# Mutations in a minibinder against a Nudix hydrolase domain-containing protein

The binder covers a surface formed mostly by β-strands of its target, a Nudix hydrolase domain-containing protein. Nonpolar and aromatic side chains lie there among polar and charged ones.

Target sequence: MASMTELFTSSRPVASDVPEAATAAVREATEELHHTLNARGIDVSFQDIALLGHTESWDSEGQRWVHVIWRTEEEG

Starting binder, 74 residues: RRRFYGFGYSNFRMTDKDKRVMFRQMERVLRKMPPDSRPEIRELIREAREDPTSSNVIAANHAMVRHIERRAAQ

Predicted complex (target, then binder):
Amino acid sequence: MASMTELFTSSRPVASDVPEAATAAVREATEELHHTLNARGIDVSFQDIALLGHTESWDSEGQRWVHVIWRTEEEG
Amino acid sequence: RRRFYGFGYSNFRMTDKDKRVMFRQMERVLRKMPPDSRPEIRELIREAREDPTSSNVIAANHAMVRHIERRAAQ
């Protein structure tokens, strides 16, 4: 039995320091990832992706980014 | 410290297998890039391998994508 893992990511900038900007970035990244997965025939809900959470980084210019990821595994 | 990968809290749960898969995916992309971009991208990947937290691995992938996008805009 073989299992294949593939990772899909989406990233969005956080537009400002207010909390609503980070929340908006998370939603946008999750929506983009959801659409990407749906386009690949991977039937997951927005809520499933949101449950995994997110991570943040700062790029070399100081821009804060939010990242979301989805792992796929096929059953053998 | 202000490097590409920064501080953040996350309930993100990449396994060691996930990190290996992400590095393989990045290497696949690297092989398709113009030769003059390859040393810079190898450095990004090397930095993430030295400290492969979930945040660092994802940030390295994102920096690679942004590098490609900037080159395409030239």

Every structure and every effect on binding described here comes from computation rather than experiment. Each mutant of the binder is compared with the parent sequence, the best design so far, which is kept unless a replacement is stated. Residues belong to the binder unless labelled as the target's.

## Mutant 1

Against the target, S to A at position 10 with D to E at position 18 makes for a worse predicted binder. In the parent, loop residue S10 hydrogen-bonds to the backbone of target H54, and D18 in helix 1 forms a salt bridge with target R71. The mutant cannot be placed reliably, and neither mutation can be singled out.

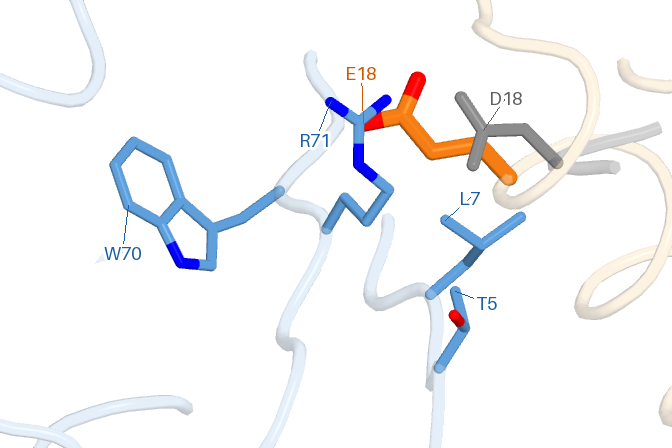
D to E at position 18, overlaid on the parent's pose, with the old side chain gray, the new one orange, and target T5, L7, W70 and R71 blue. These views use one predicted model apiece and draw its polar contacts as dashes; the text counts only contacts that most of the models share.

## Mutant 2

Consider T to R at position 15 with N to R at position 61. Predicted affinity is lowered. Loop residue T15 grazes target R71, while N61 in helix 3 hydrogen-bonds to target T9. Arginines might bring repulsion at the first site or crowding at the second, but the mutant's binding geometry is uncertain.

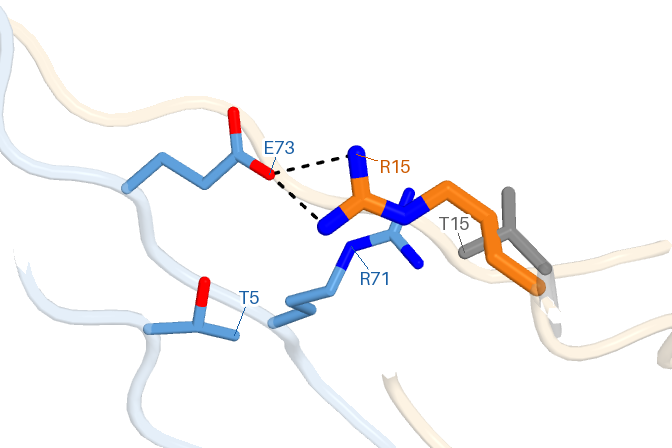
T to R at position 15, with target T5, R71 and E73.

## Mutant 3

Modelling places A to G at position 59 above the parent sequence. Either residue, in helix 3, only brushes target S57, but the binder shifts. Its F12 gains a backbone-to-backbone hydrogen bond with target H54, and I58 replaces F12 against target T55. Removing the methyl group may permit this resettling. The mutation is carried forward.

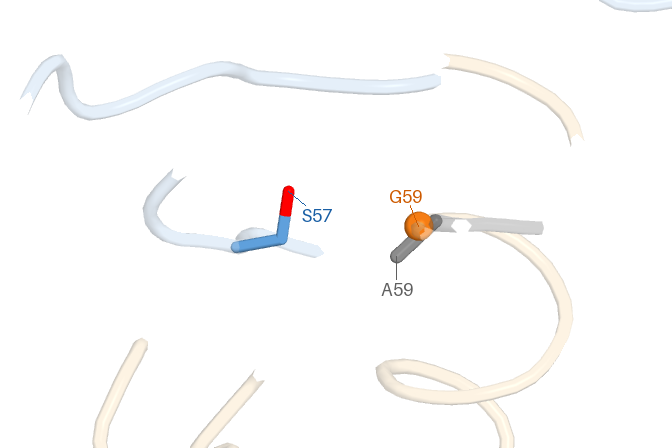
A to G at position 59, with target S57.

## Mutant 4

Following M to L at position 22 and G to A at position 59, predicted binding is reduced. M22 in helix 1 rests on target L7 in the parent, whereas the mutant has no dependable placement. It differs from the starting design only at position 22, suggesting that branched leucine fits less readily than flexible methionine.

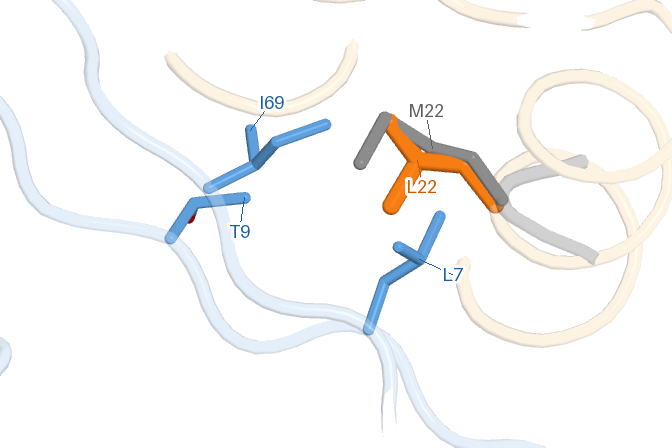
M to L at position 22, with target L7, T9 and I69.

## Mutant 5

The mutations here are G to N at position 8 and I to H at position 58: modelled binding worsens. Loop position 8 makes no lasting contact either way. Histidine retains isoleucine's contacts with target T55 and H67 and adds target I69. However, K17 loses its hydrogen bond to target T5 and approaches the like-charged target R71, which may outweigh the added packing.

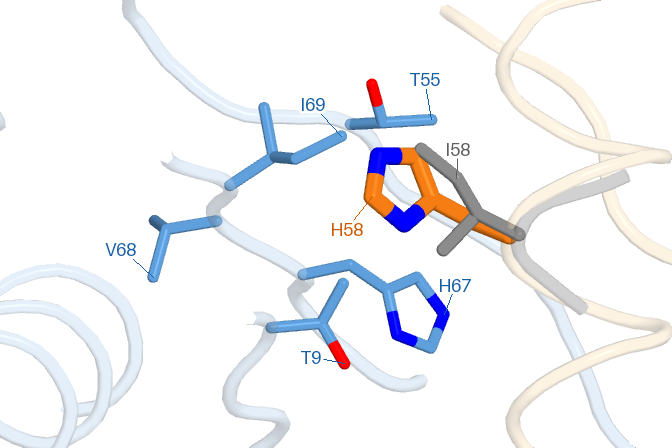
I to H at position 58, with target T55, H67 and I69.

## Mutant 6

Combining F to H at position 12 with M to R at position 22 makes for a far worse predicted binder. The parent's F12 lies against target L52, G53, H54 and I69, and M22 against target L7. Both mutations put polar groups into largely nonpolar contacts, a plausible reason why no convincing complex emerges.

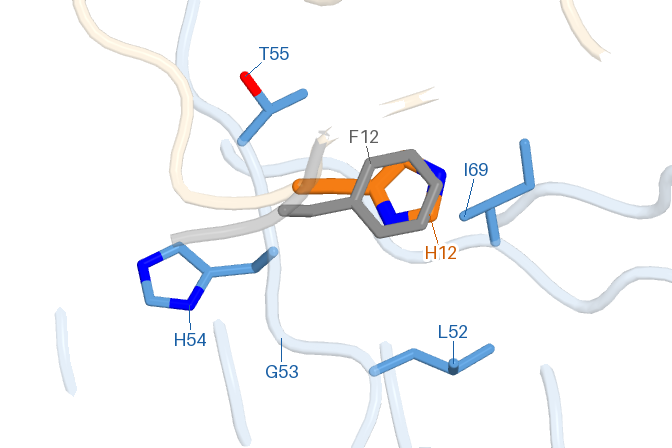
F to H at position 12, overlaid on the parent's pose, with target L52, G53, H54, T55 and I69.

## Mutant 7

Consider V to M at position 21. Relative to the parent sequence, expected affinity is lowered. Methionine keeps valine's contacts with target T5 and L7 and also reaches target E6, but the binder moves and K17 loses its hydrogen bond to target T5. The longer side chain may displace helix 1.

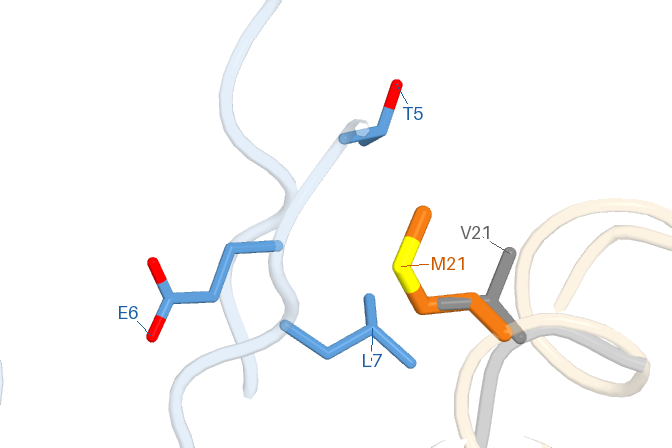
V to M at position 21, with target T5, E6 and L7.

## Mutant 8

Prediction ranks Q to W at position 25 below the parent sequence. Q25 in helix 1 lies against target L7 and hydrogen-bonds to its backbone. A bulky indole probably cannot reproduce this arrangement, although the mutant's placement is too uncertain to tell.

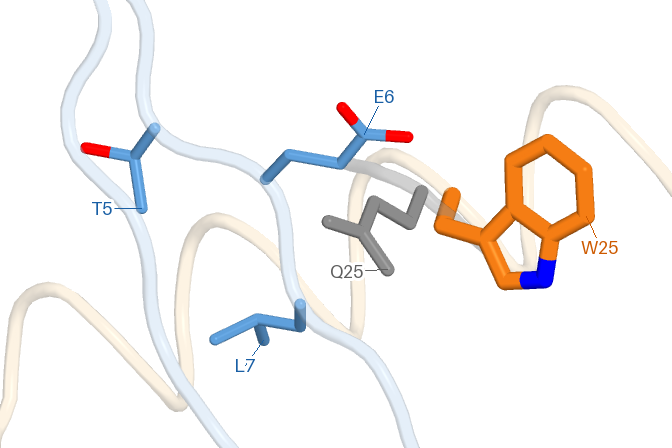
Q to W at position 25, with target T5, E6 and L7.

## Mutant 9

Following Y to F at position 5 and S to G at position 10, computed binding is enhanced. Position 5 loses a marginal contact with target W58. Position 10 gives up packing and a hydrogen bond with target T55, now only skimming target H54, T55 and E56, while F12 gains a backbone hydrogen bond to target T55. Glycine may let the loop adjust, but the two effects are not separated. Both mutations are carried forward.

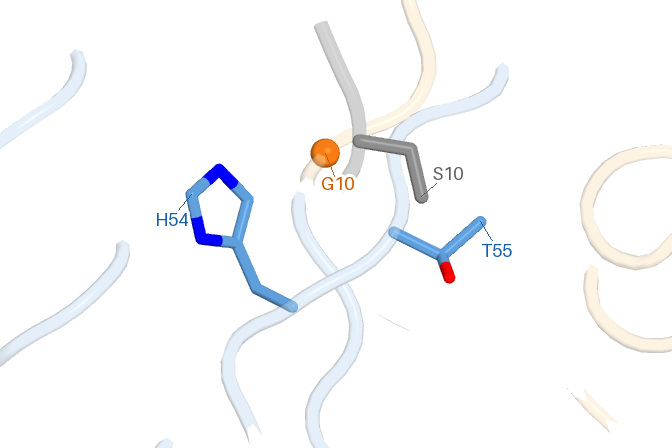
S to G at position 10, with target H54 and T55.

## Mutant 10

The mutation here is M to I at position 14: predicted binding worsens. The loop methionine lightly touches target L7 and I69, whereas isoleucine sits more firmly on the latter. These contacts do not explain the decline.

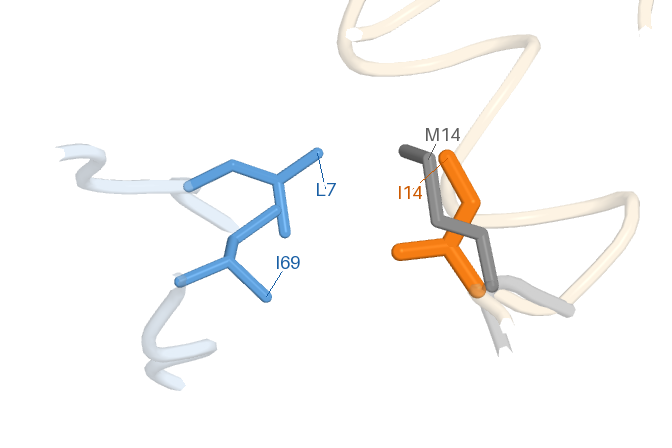
M to I at position 14, with target L7 and I69.

## Mutant 11

Against the target, G to K at position 8 with I to Q at position 58 makes for a far worse modelled binder. In the parent, G8 grazes target E56, and I58 rests on target T55 and H67. No reliable arrangement is found for the mutant. Reduced loop flexibility or lost nonpolar packing could each contribute.

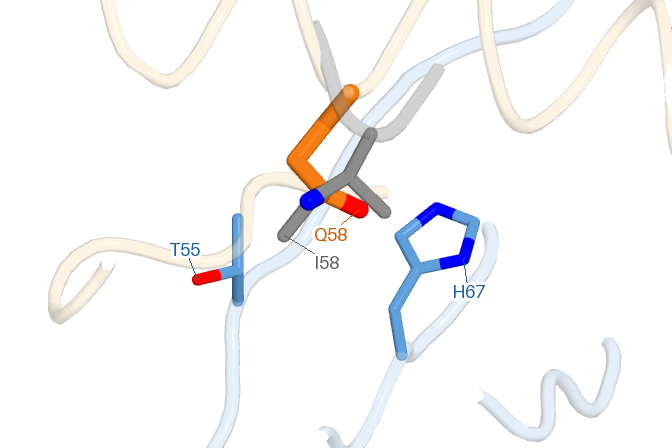
I to Q at position 58, overlaid on the parent's pose, with target T55 and H67.

## Mutant 12

Consider S to T at position 54. Predicted affinity is raised. In helix 3, serine scarcely reaches target T55, whereas threonine packs against it. The added methyl group probably fills a small gap, outweighing the loss of the backbone hydrogen bond between F12 and target T55. This mutant becomes the parent sequence.

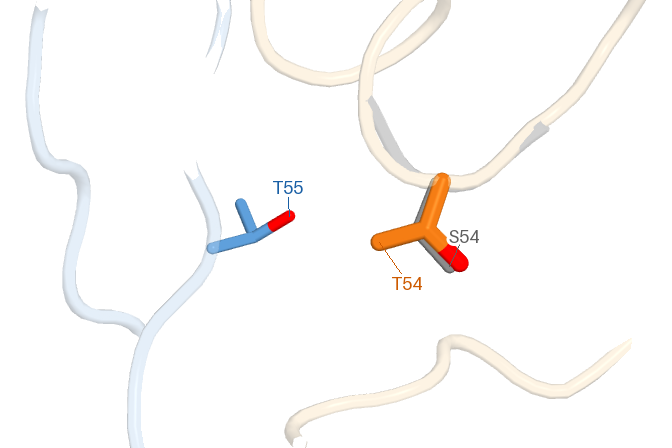
S to T at position 54, with target T55.

## Mutant 13

Modelling puts R to Y at position 66 below the parent sequence. R66 in helix 3 forms a salt bridge with target D59 and lies against target W65. Neutral tyrosine loses the bridge and only brushes the tryptophan as the binder shifts, suggesting that this site favors arginine's charge and reach.

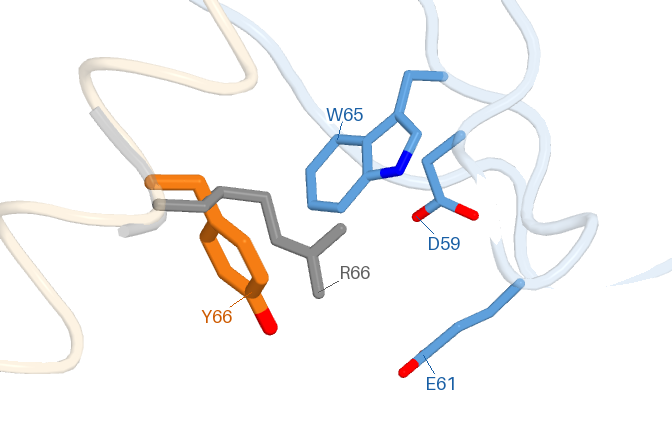
R to Y at position 66, with target D59, E61 and W65.

## Mutant 14

Following V to L at position 21 and S to D at position 55, predicted binding is greatly reduced. V21 contacts target T5 and L7, while S55 in helix 3 hydrogen-bonds to target T55 and the backbone of target E56. Leucine may crowd its site, and aspartate replaces a hydrogen-bond donor with negative charge near a glutamate. The mutant yields no trustworthy complex to distinguish these explanations.

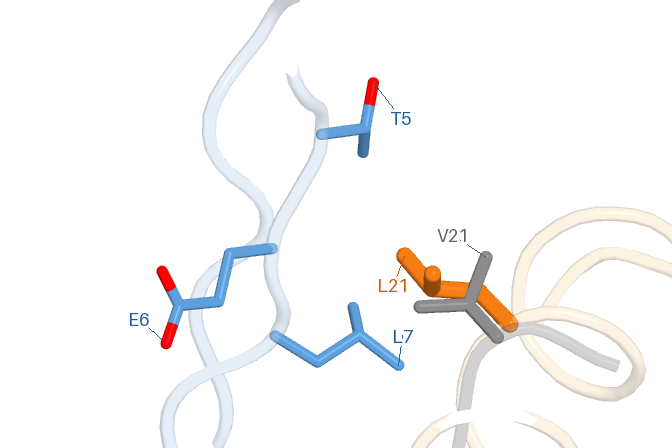
V to L at position 21, with target T5, E6 and L7.

## Mutant 15

This mutant carries F to Y at position 12 and S to A at position 55: computed binding worsens. Tyrosine preserves the packing on target L52, H54 and I69 and the backbone pairing, but alanine loses serine's hydrogen bonds to target T55 and E56. K17 also settles against target T5 and nears the positive target R71. The missing serine hydroxyl is a plausible cause, though not an isolated one.

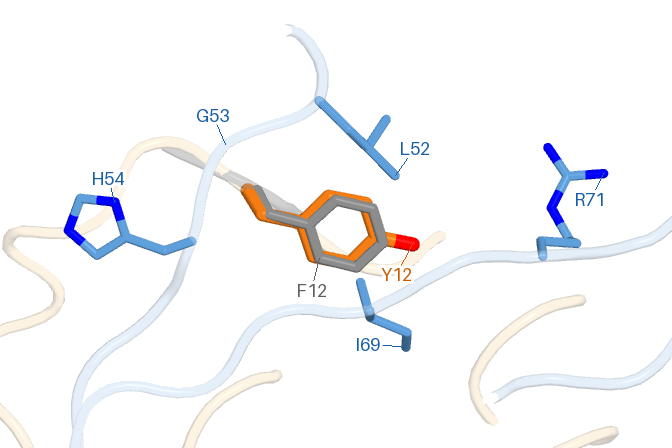
F to Y at position 12, with target L52, G53, H54, I69 and R71.

## Mutant 16

Pairing L to I at position 44 with I to L at position 58 makes for a better predicted binder. Position 44 in helix 2 has no persistent target contact, and L58, like isoleucine, rests on target T55 and H67. F12 regains its backbone hydrogen bond to target T55, and N61 its hydrogen bond to target T9. Either change in shape might seat the binder better. Both are carried forward.

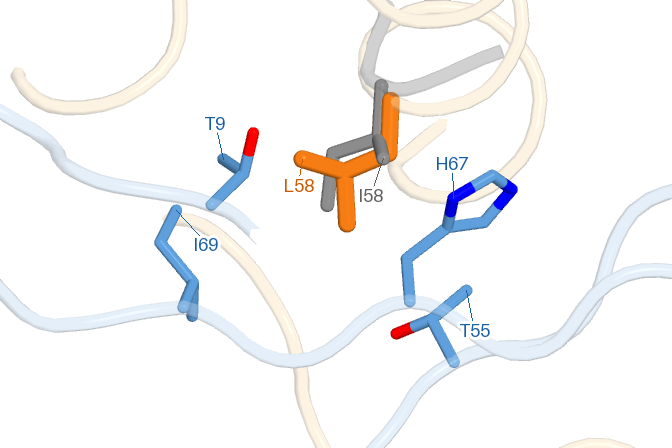
I to L at position 58, with target T9, T55, H67 and I69.

## Mutant 17

Consider G to R at position 10 with G to A at position 59. Expected affinity is sharply lowered. Where G10 grazes target H54, arginine forms backbone hydrogen bonds with target L51 and H54, and R24 gains one to target T5. Position 59 stays in light contact with target S57 and H67. The added bonds do not explain the result, although alanine at position 59 is also the less favored residue in mutant 3.

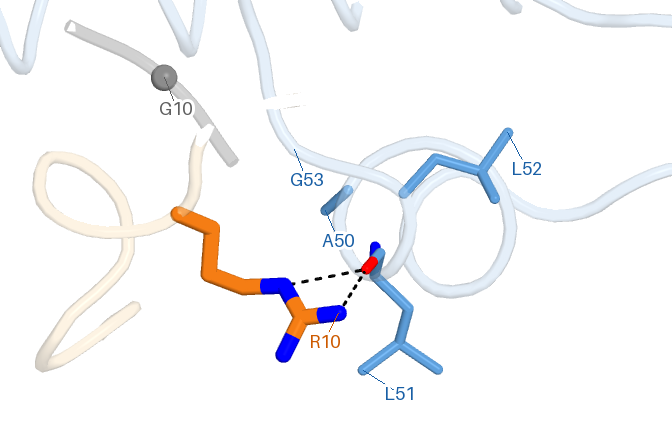
G to R at position 10, with the parent overlaid on the mutant's pose beside target A50, L51, L52 and G53.

## What the target wants from a binder

Mutant 16 is the best design overall, predicted to bind far better than the start. Its accumulated mutations give F5, G10, I44, T54, L58 and G59.

Final sequence: RRRFFGFGYGNFRMTDKDKRVMFRQMERVLRKMPPDSRPEIREIIREAREDPTTSNVLGANHAMVRHIERRAAQ

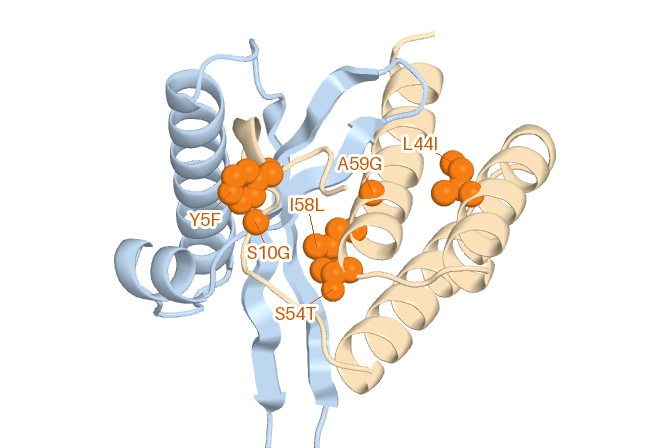
The final complex, with the target pale blue, the binder pale orange, and side chains that differ from the start as orange spheres.

The predictions favor an aromatic ring at loop position 12, covering target L52, G53, H54 and I69 while its backbone pairs with target H54. In helix 1, they favor compact V21 and flexible M22 against target L7, flanked by polar links from K17, D18 and Q25 to target T5, R71 and the L7 backbone, respectively.

In helix 3, the favored design places threonine at 54 and nonpolar leucine at 58 against target T55, a small hydrogen-bond donor at 55, and glycine at 59. N61 bonds to target T9, and positive R66 pairs with target D59. H62, never mutated, covers target S11, W65 and H67.

The predictions disfavor extra bulk at 21 or 25, isoleucine at 14 and tyrosine at 66. Paired mutations argue more tentatively against polar replacements at 22 or 58, histidine at 12 and losing the hydroxyl at 55. Overall, they favor small adjustments of fit, and added contacts alone do not ensure better predicted binding.